The target is a bacterial FAS1 domain-containing protein. The site, approached here by a nanobody, combines short helical stretches with neighboring loops and the end of the chain, and it offers hydrophobic side chains, exposed backbone and several charges.

Target sequence: MTLLRKTALALMMSGLVATPALAGHHEGKDKAVGTIVDVAAGNADFETLVAAVKAAGLVETLSGEGPFTVFAPTDEAFATLPAGTLESLLKPENKDQLVSILTYHVVSGKVKAADVVKMDSATTVNGQSADITVMGDTVRIDGATVTATDIYASNGVIHVIDTVIIPD

Starting nanobody: QVQLVESGGGLVQPGGSLRLSCAASRSSISKMIVGWYRQAPGKERESVASHLSKGIILYADSVKGRFTISRDNAKNTVYLQMNSLKPEDTAVYYCTTLNLSRGEYSWGQGTQVTVSS

Backbone model:
Amino acid sequence: MTLLRKTALALMMSGLVATPALAGHHEGKDKAVGTIVDVAAGNADFETLVAAVKAAGLVETLSGEGPFTVFAPTDEAFATLPAGTLESLLKPENKDQLVSILTYHVVSGKVKAADVVKMDSATTVNGQSADITVMGDTVRIDGATVTATDIYASNGVIHVIDTVIIPD
Amino acid sequence: QVQLVESGGGLVQPGGSLRLSCAASRSSISKMIVGWYRQAPGKERESVASHLSKGIILYADSVKGRFTISRDNAKNTVYLQMNSLKPEDTAVYYCTTLNLSRGEYSWGQGTQVTVSS
Repeated sequence: MTLLRKTALALMMSGLVATPALAGHHEGKDKAVGTIVDVAAGNADFETLVAAVKAAGLVETLSGEGPFTVFAPTDEAFATLPAGTLESLLKPENKDQLVSILTYHVVSGKVKAADVVKMDSATTVNGQSADITVMGDTVRIDGATVTATDIYASNGVIHVIDTVIIPD
Repeated sequence: QVQLVESGGGLVQPGGSLRLSCAASRSSISKMIVGWYRQAPGKERESVASHLSKGIILYADSVKGRFTISRDNAKNTVYLQMNSLKPEDTAVYYCTTLNLSRGEYSWGQGTQVTVSS
């Protein structure tokens, strides 16, 4: 009697089965973490990226089902572009070039850091492939260093990079 | 580390053309962002043209349709073709390179362009 009661109580405290099942009945998107766009918009390091995504008309696309993997440059990474470059790219007449750059940072699918380190390249939504180089603990996509990984969103994953990568 | 030398500046009448050249040495520019800036007397330096890649070329509004940036990676050289020149284009023109992954800028010493009657 006492043993069965203690064993049943320990399983009930686990509660993990009930919690995942109940959470799984929520339809649509996971509002607790939000989409890639929501996660980026909630982070002060990505103000420039979010502004660029808006100017490119990519908010709806990147808020979609995905999954997406985004190699996200920080505001500091954007600041390494030549002076006046970002301002020029944000002009309506340069929208196609801005879209080309931004979609070069996006890979279809949920590509975790553990997967990235096994790859020689990633084919981007732009259609061009970016080179992946692993040297010890350092991972580079083209010339950009990955500085943080596996930031999860409801529709994908974000990896942080320290420079903007430029398609051909 | 890249050394840049501009040439092709000079005096030209309004409506004329000039072609600036920028010879790079000591390192290849093939994987660099290249550009042209200008500075008129009493004004701040401004971007004229930027060549990020073959598919990504940007121009200042004041020169769009009149100026063309190009590069020849085999000759390690950057060009600026300037057509339909105006007195407002009078400035010292500087060639630049940026190795984006290293954050390394190089600037030339500049070449004077004067557009005057």

Residues are numbered sequentially along each chain, without an antibody numbering scheme. Every structure and every change in binding described here is computed, and none is measured.

In the starting model, the binder's CDR2 sets Leu52, Ile56 and Leu58 against a largely hydrophobic surface that includes the target's Leu89, Ile101 and Ile166. Ile33 in CDR1 and Leu98 in CDR3 meet the target's Pro82. Each design below is compared with the parent sequence, meaning the best one so far.

Once Lys31 is mutated to Gly in CDR1, the binder is predicted to grip the target about as tightly as the parent sequence does. Neither residue makes a lasting contact, so removing the long, charged side chain appears to cost nothing. Lys31 stays.

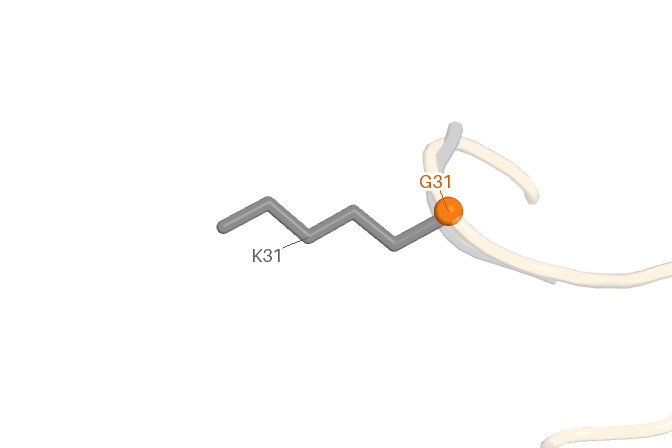
Binder Lys31 to Gly, with the old side chain in gray and the new residue in orange; target residues, blue in these close-ups, are too distant to be drawn. Each close-up shows one of several predicted models, with close polar atoms joined by dashes; the description keeps to bonds found in a majority of the models.

Computed for Lys54 to Arg in CDR2: essentially unaltered binding. Both side chains are positively charged, and neither settles against the target, even though the binder's adjacent Ser53 does. The parent sequence keeps its lysine.

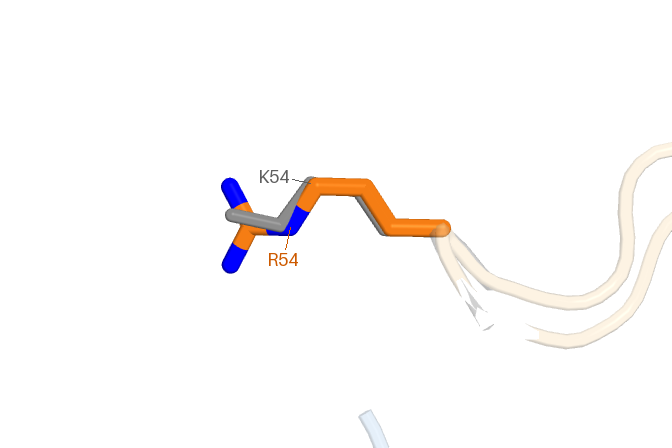
Binder Lys54 to Arg, with no target residue near enough to show.

The Leu58 to Met mutation in CDR2 severely compromises predicted affinity. Leucine lies against the target's Thr85, Ser88, Leu89 and Asn94, and methionine reaches all of these except Asn94. That difference alone seems small for so large a drop. A flexible, unbranched chain may fit this helical surface less snugly than compact, branched leucine, which is retained.

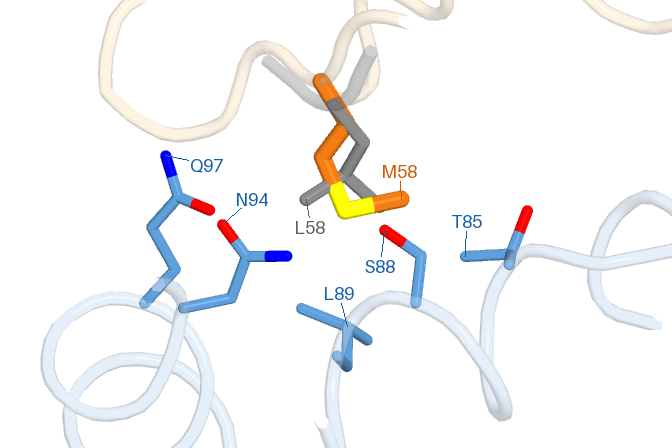
Binder Leu58 to Met beside target Thr85, Ser88, Leu89, Asn94 and Gln97.

Binding-wise, the Ser101 to Pro variant in CDR3 is predicted to be improved. Proline rests against the target's Gly143, as serine did, and the binder's neighboring Leu100 gains a contact with the target's Thr163. A less polar residue that restricts the backbone may help seat this part of the loop. This design becomes the parent sequence.

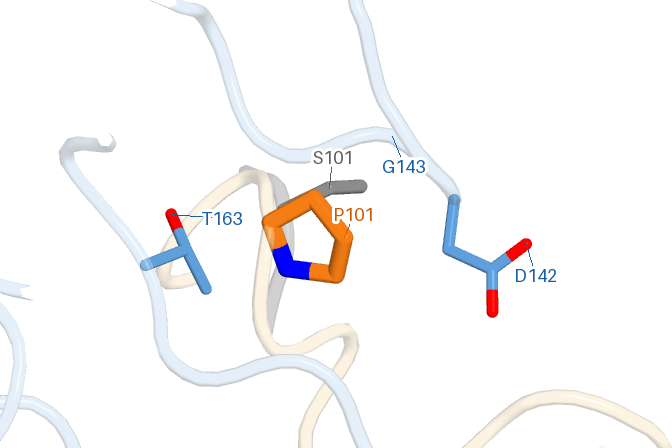
Binder Ser101 to Pro near target Asp142, Gly143 and Thr163.

With Leu52 changed to Val in CDR2, the modelled grip is far looser than that of the parent sequence. Leucine spans the target's Thr85 and Ile166, while the shorter valine reaches only Ile166. The binder's Leu100 also picks up Ile166, but this does not make up the loss. Valine probably leaves the space underfilled, and the mutation is dropped.

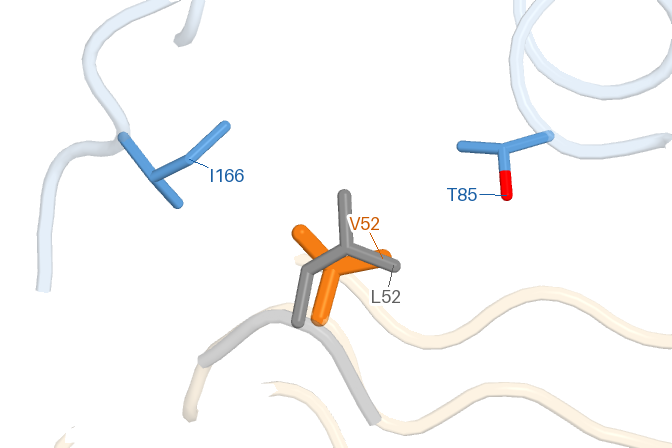
Binder Leu52 to Val with target Thr85 and Ile166.

For Leu58 to Phe, the computation gives weaker binding. In the current parent sequence, leucine touches the target's Thr85, Ser88 and Leu89, whereas the ring trades Thr85 for Asn94. Elsewhere, the binder's Ile57 loses its backbone hydrogen bond to the target's Gln97. Framework Asp61 loses its salt bridge to the target's Lys91, along with its proximity to the like-charged Glu93. The bulkier ring seems to shift this whole edge of the interface, so Leu58 remains.

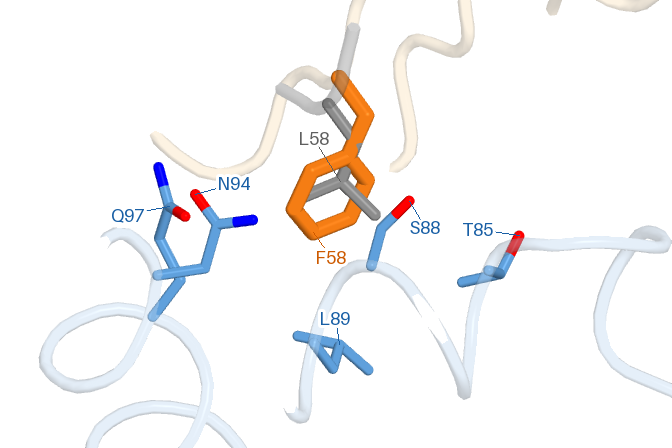
Binder Leu58 to Phe among target Thr85, Ser88, Leu89, Asn94 and Gln97.

The Leu52 to Phe mutation sharply reduces predicted affinity. The variant cannot be placed reliably on the target, so there are no new contacts to compare with leucine's hold on Thr85 and Ile166. The ring may simply be too large for that space. The parent sequence is unchanged.

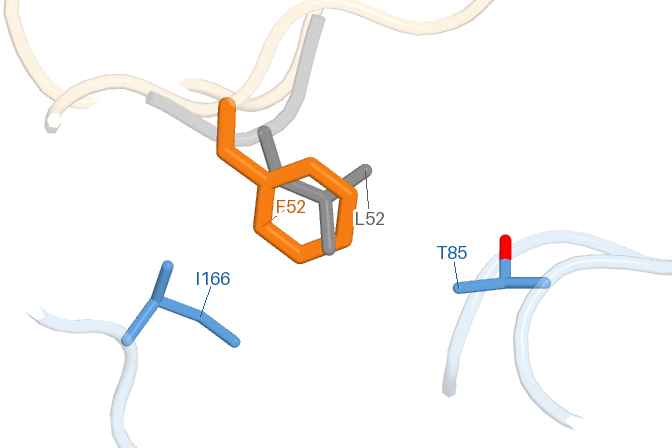
Binder Leu52 to Phe, overlaid on the earlier design's pose, with target Thr85 and Ile166.

In predicted binding, the Leu58 to Lys variant is badly impaired. Its position on the target is too uncertain to read contacts from. Lysine would bring a flexible, charged chain to where leucine covers the target's Thr85, Ser88 and Leu89, plausibly a poor match in both shape and polarity. Leucine is kept.

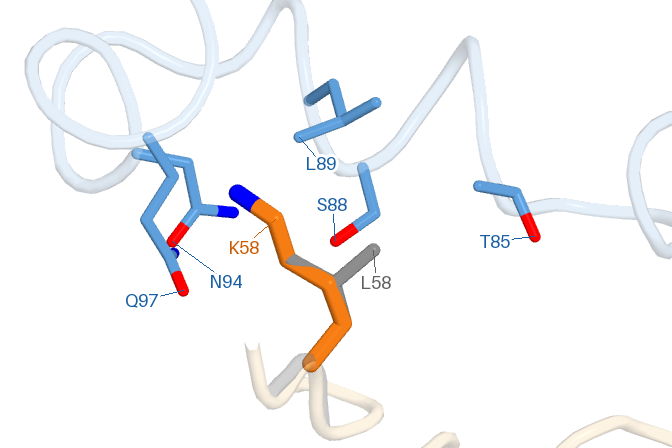
Binder Leu58 to Lys, overlaid on the earlier design's pose, near target Thr85, Ser88, Leu89, Asn94 and Gln97.

Once Gly55 becomes Ser in CDR2, the binder is expected to hold the target more tightly than the parent sequence does. Glycine only grazes the target's Gln97 and Asp168, but serine forms a hydrogen bond to the backbone of Asp168. A small polar side chain seems well suited to this exposed end of the target chain, where the binder's Ser53 already bonds to the backbone of Pro167. Ser55 joins Pro101 in the parent sequence.

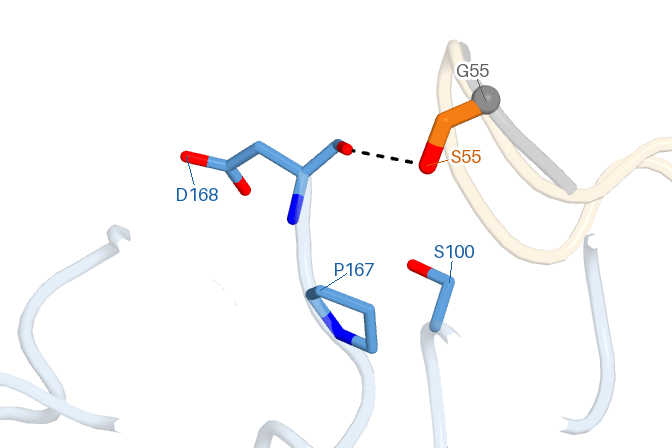
Binder Gly55 to Ser near target Ser100, Pro167 and Asp168.

Computed for Leu100 to Phe in CDR3: weaker binding. Both residues contact the target's Thr80 and Leu81, but the ring gives up Thr163 for Val164, while the binder's Ile56 gains the target's Ile166. The extra bulk apparently rearranges the packing into a poorer fit, despite the new hydrophobic partners. Leu100 stays.

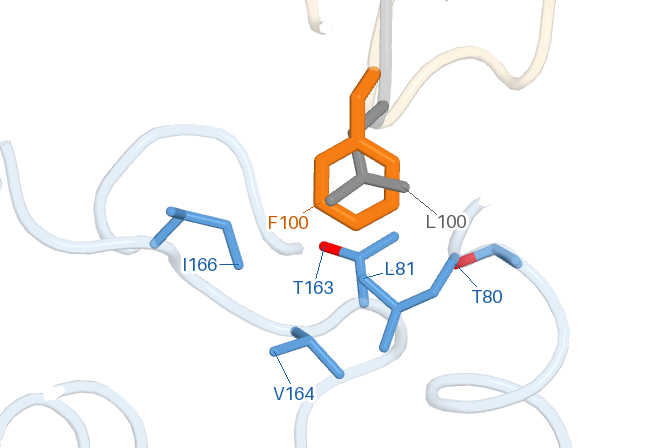
Binder Leu100 to Phe with target Thr80, Leu81, Thr163, Val164 and Ile166.

The Leu52 to His mutation greatly lowers predicted affinity. Histidine keeps the target's Thr85 and reaches Pro82, but it loses Ile166, a natural partner for an aliphatic side chain. Taken with valine and phenylalanine, this suggests that the position depends on leucine's particular size and nonpolar shape. The mutation is not carried forward.

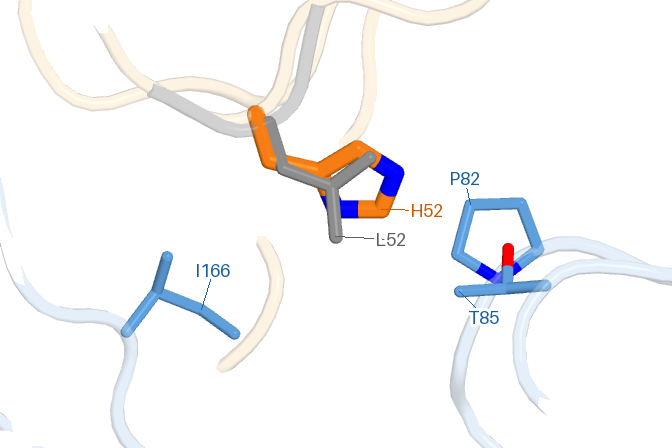
Binder Leu52 to His beside target Pro82, Thr85 and Ile166.

As for binding, the Gly103 to Arg variant in CDR3 is modelled as improved. Glycine has no stable contact with the target. Arginine lies along the target's Thr80 and forms hydrogen bonds to Thr163 and the backbone of Asp162. Its length and its hydrogen-bond donors likely let it reach groups that were going unused, and no salt bridge appears. Arg103 enters the parent sequence.

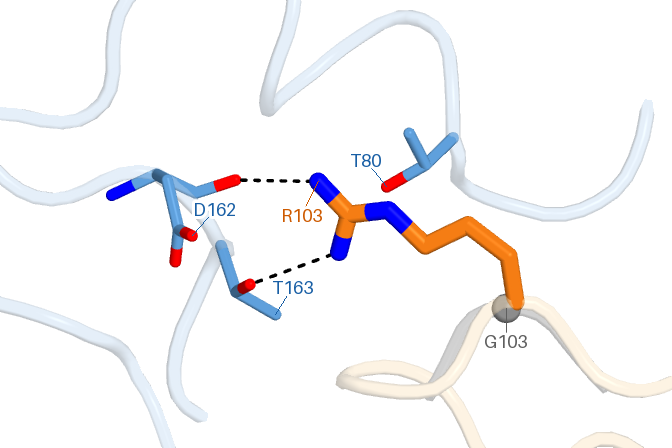
Binder Gly103 to Arg with target Thr80, Asp162 and Thr163.

When Lys31 to Gly is made in this updated parent sequence, the predicted grip is again about the same. The position still has no persistent contact with either residue, and the lysine is left in place.

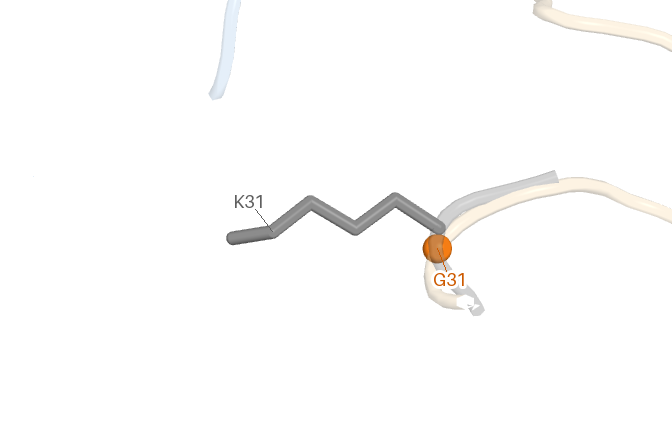
Binder Lys31 to Gly, with no target residue close enough to draw.

The calculation for Asn99 to Asp in CDR3 shows little change in binding. Although it sits between the binder's Leu98 and Leu100, which both touch the target, this position makes no steady contact as either residue. The added negative charge seems to go unnoticed, and Asn99 is retained.

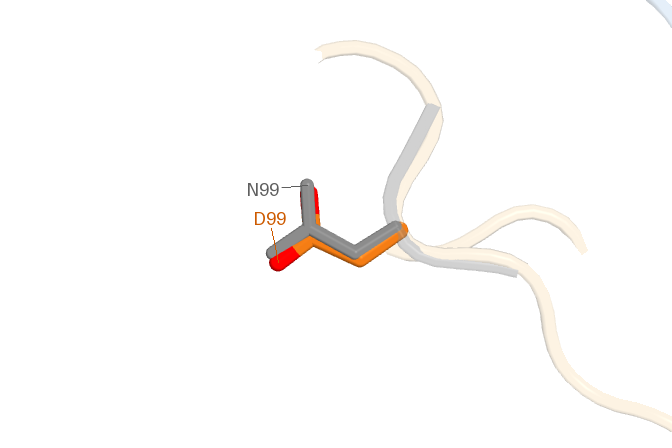
Binder Asn99 to Asp, with no target residue within drawing range.

The Ile57 to Val mutation in CDR2 spares predicted affinity. Both residues hydrogen-bond to the target's Gln97 through their own backbone, which probably explains why trimming the side chain matters so little. The parent sequence keeps Ile57.

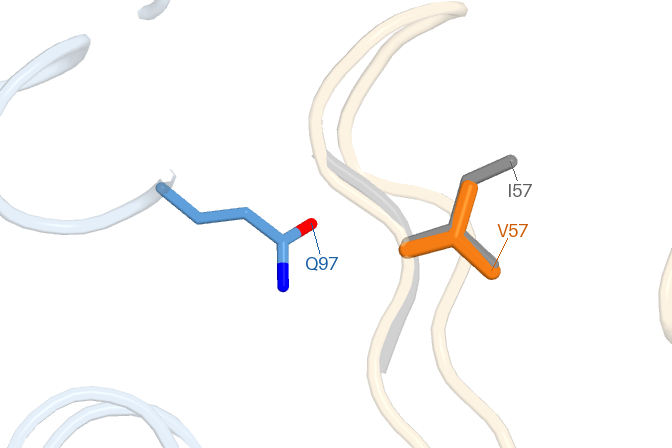
Binder Ile57 to Val next to target Gln97.

Binding-wise, the Pro101 to Val variant is predicted to be about unchanged. Valine sits against the target's Gly143 just as proline does. Proline's earlier advantage over serine may therefore owe more to its compact, nonpolar side chain than to its ring. Pro101 stays.

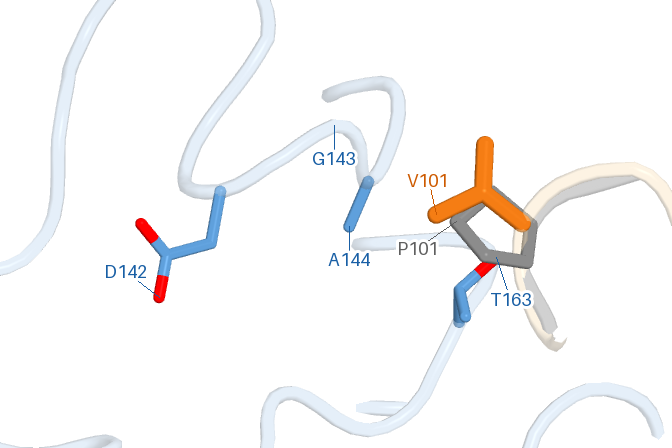
Binder Pro101 to Val near target Asp142, Gly143, Ala144 and Thr163.

The best design overall carries Gly55 to Ser, Ser101 to Pro and Gly103 to Arg. It is predicted to bind far better than the starting nanobody, and its interface is modelled with confidence.

Final sequence: QVQLVESGGGLVQPGGSLRLSCAASRSSISKMIVGWYRQAPGKERESVASHLSKSIILYADSVKGRFTISRDNAKNTVYLQMNSLKPEDTAVYYCTTLNLPRREYSWGQGTQVTVSS

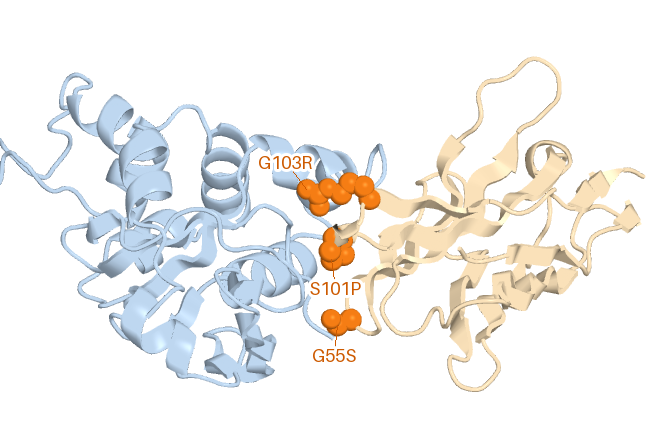
The whole final complex, with the target in pale blue, the binder in pale orange and the side chains that differ from the start as orange spheres.

For this target, the predictions favor a binder that keeps leucine at position 52 against the target's Ile166, at 58 against Thr85, Ser88 and Leu89, and at 100 against Thr80, Leu81 and Thr163. The binder's Ile33, Ile56 and Leu98 add hydrophobic contacts, and its framework Asp61 and Lys64 form salt bridges with the target's Lys91 and Glu93, though none of these was varied.

Around that core, the models prefer serine at binder position 55 for the backbone of the target's Asp168, a compact nonpolar residue at 101 against Gly143, and arginine at 103 reaching Asp162 and Thr163. Positions 31, 54, 57 and 99 tolerate the mutations tried, with no predicted gain. What they advise against is replacing the key leucines: an aromatic ring at any of them, a shorter or more polar residue at 52, or a long flexible chain at 58.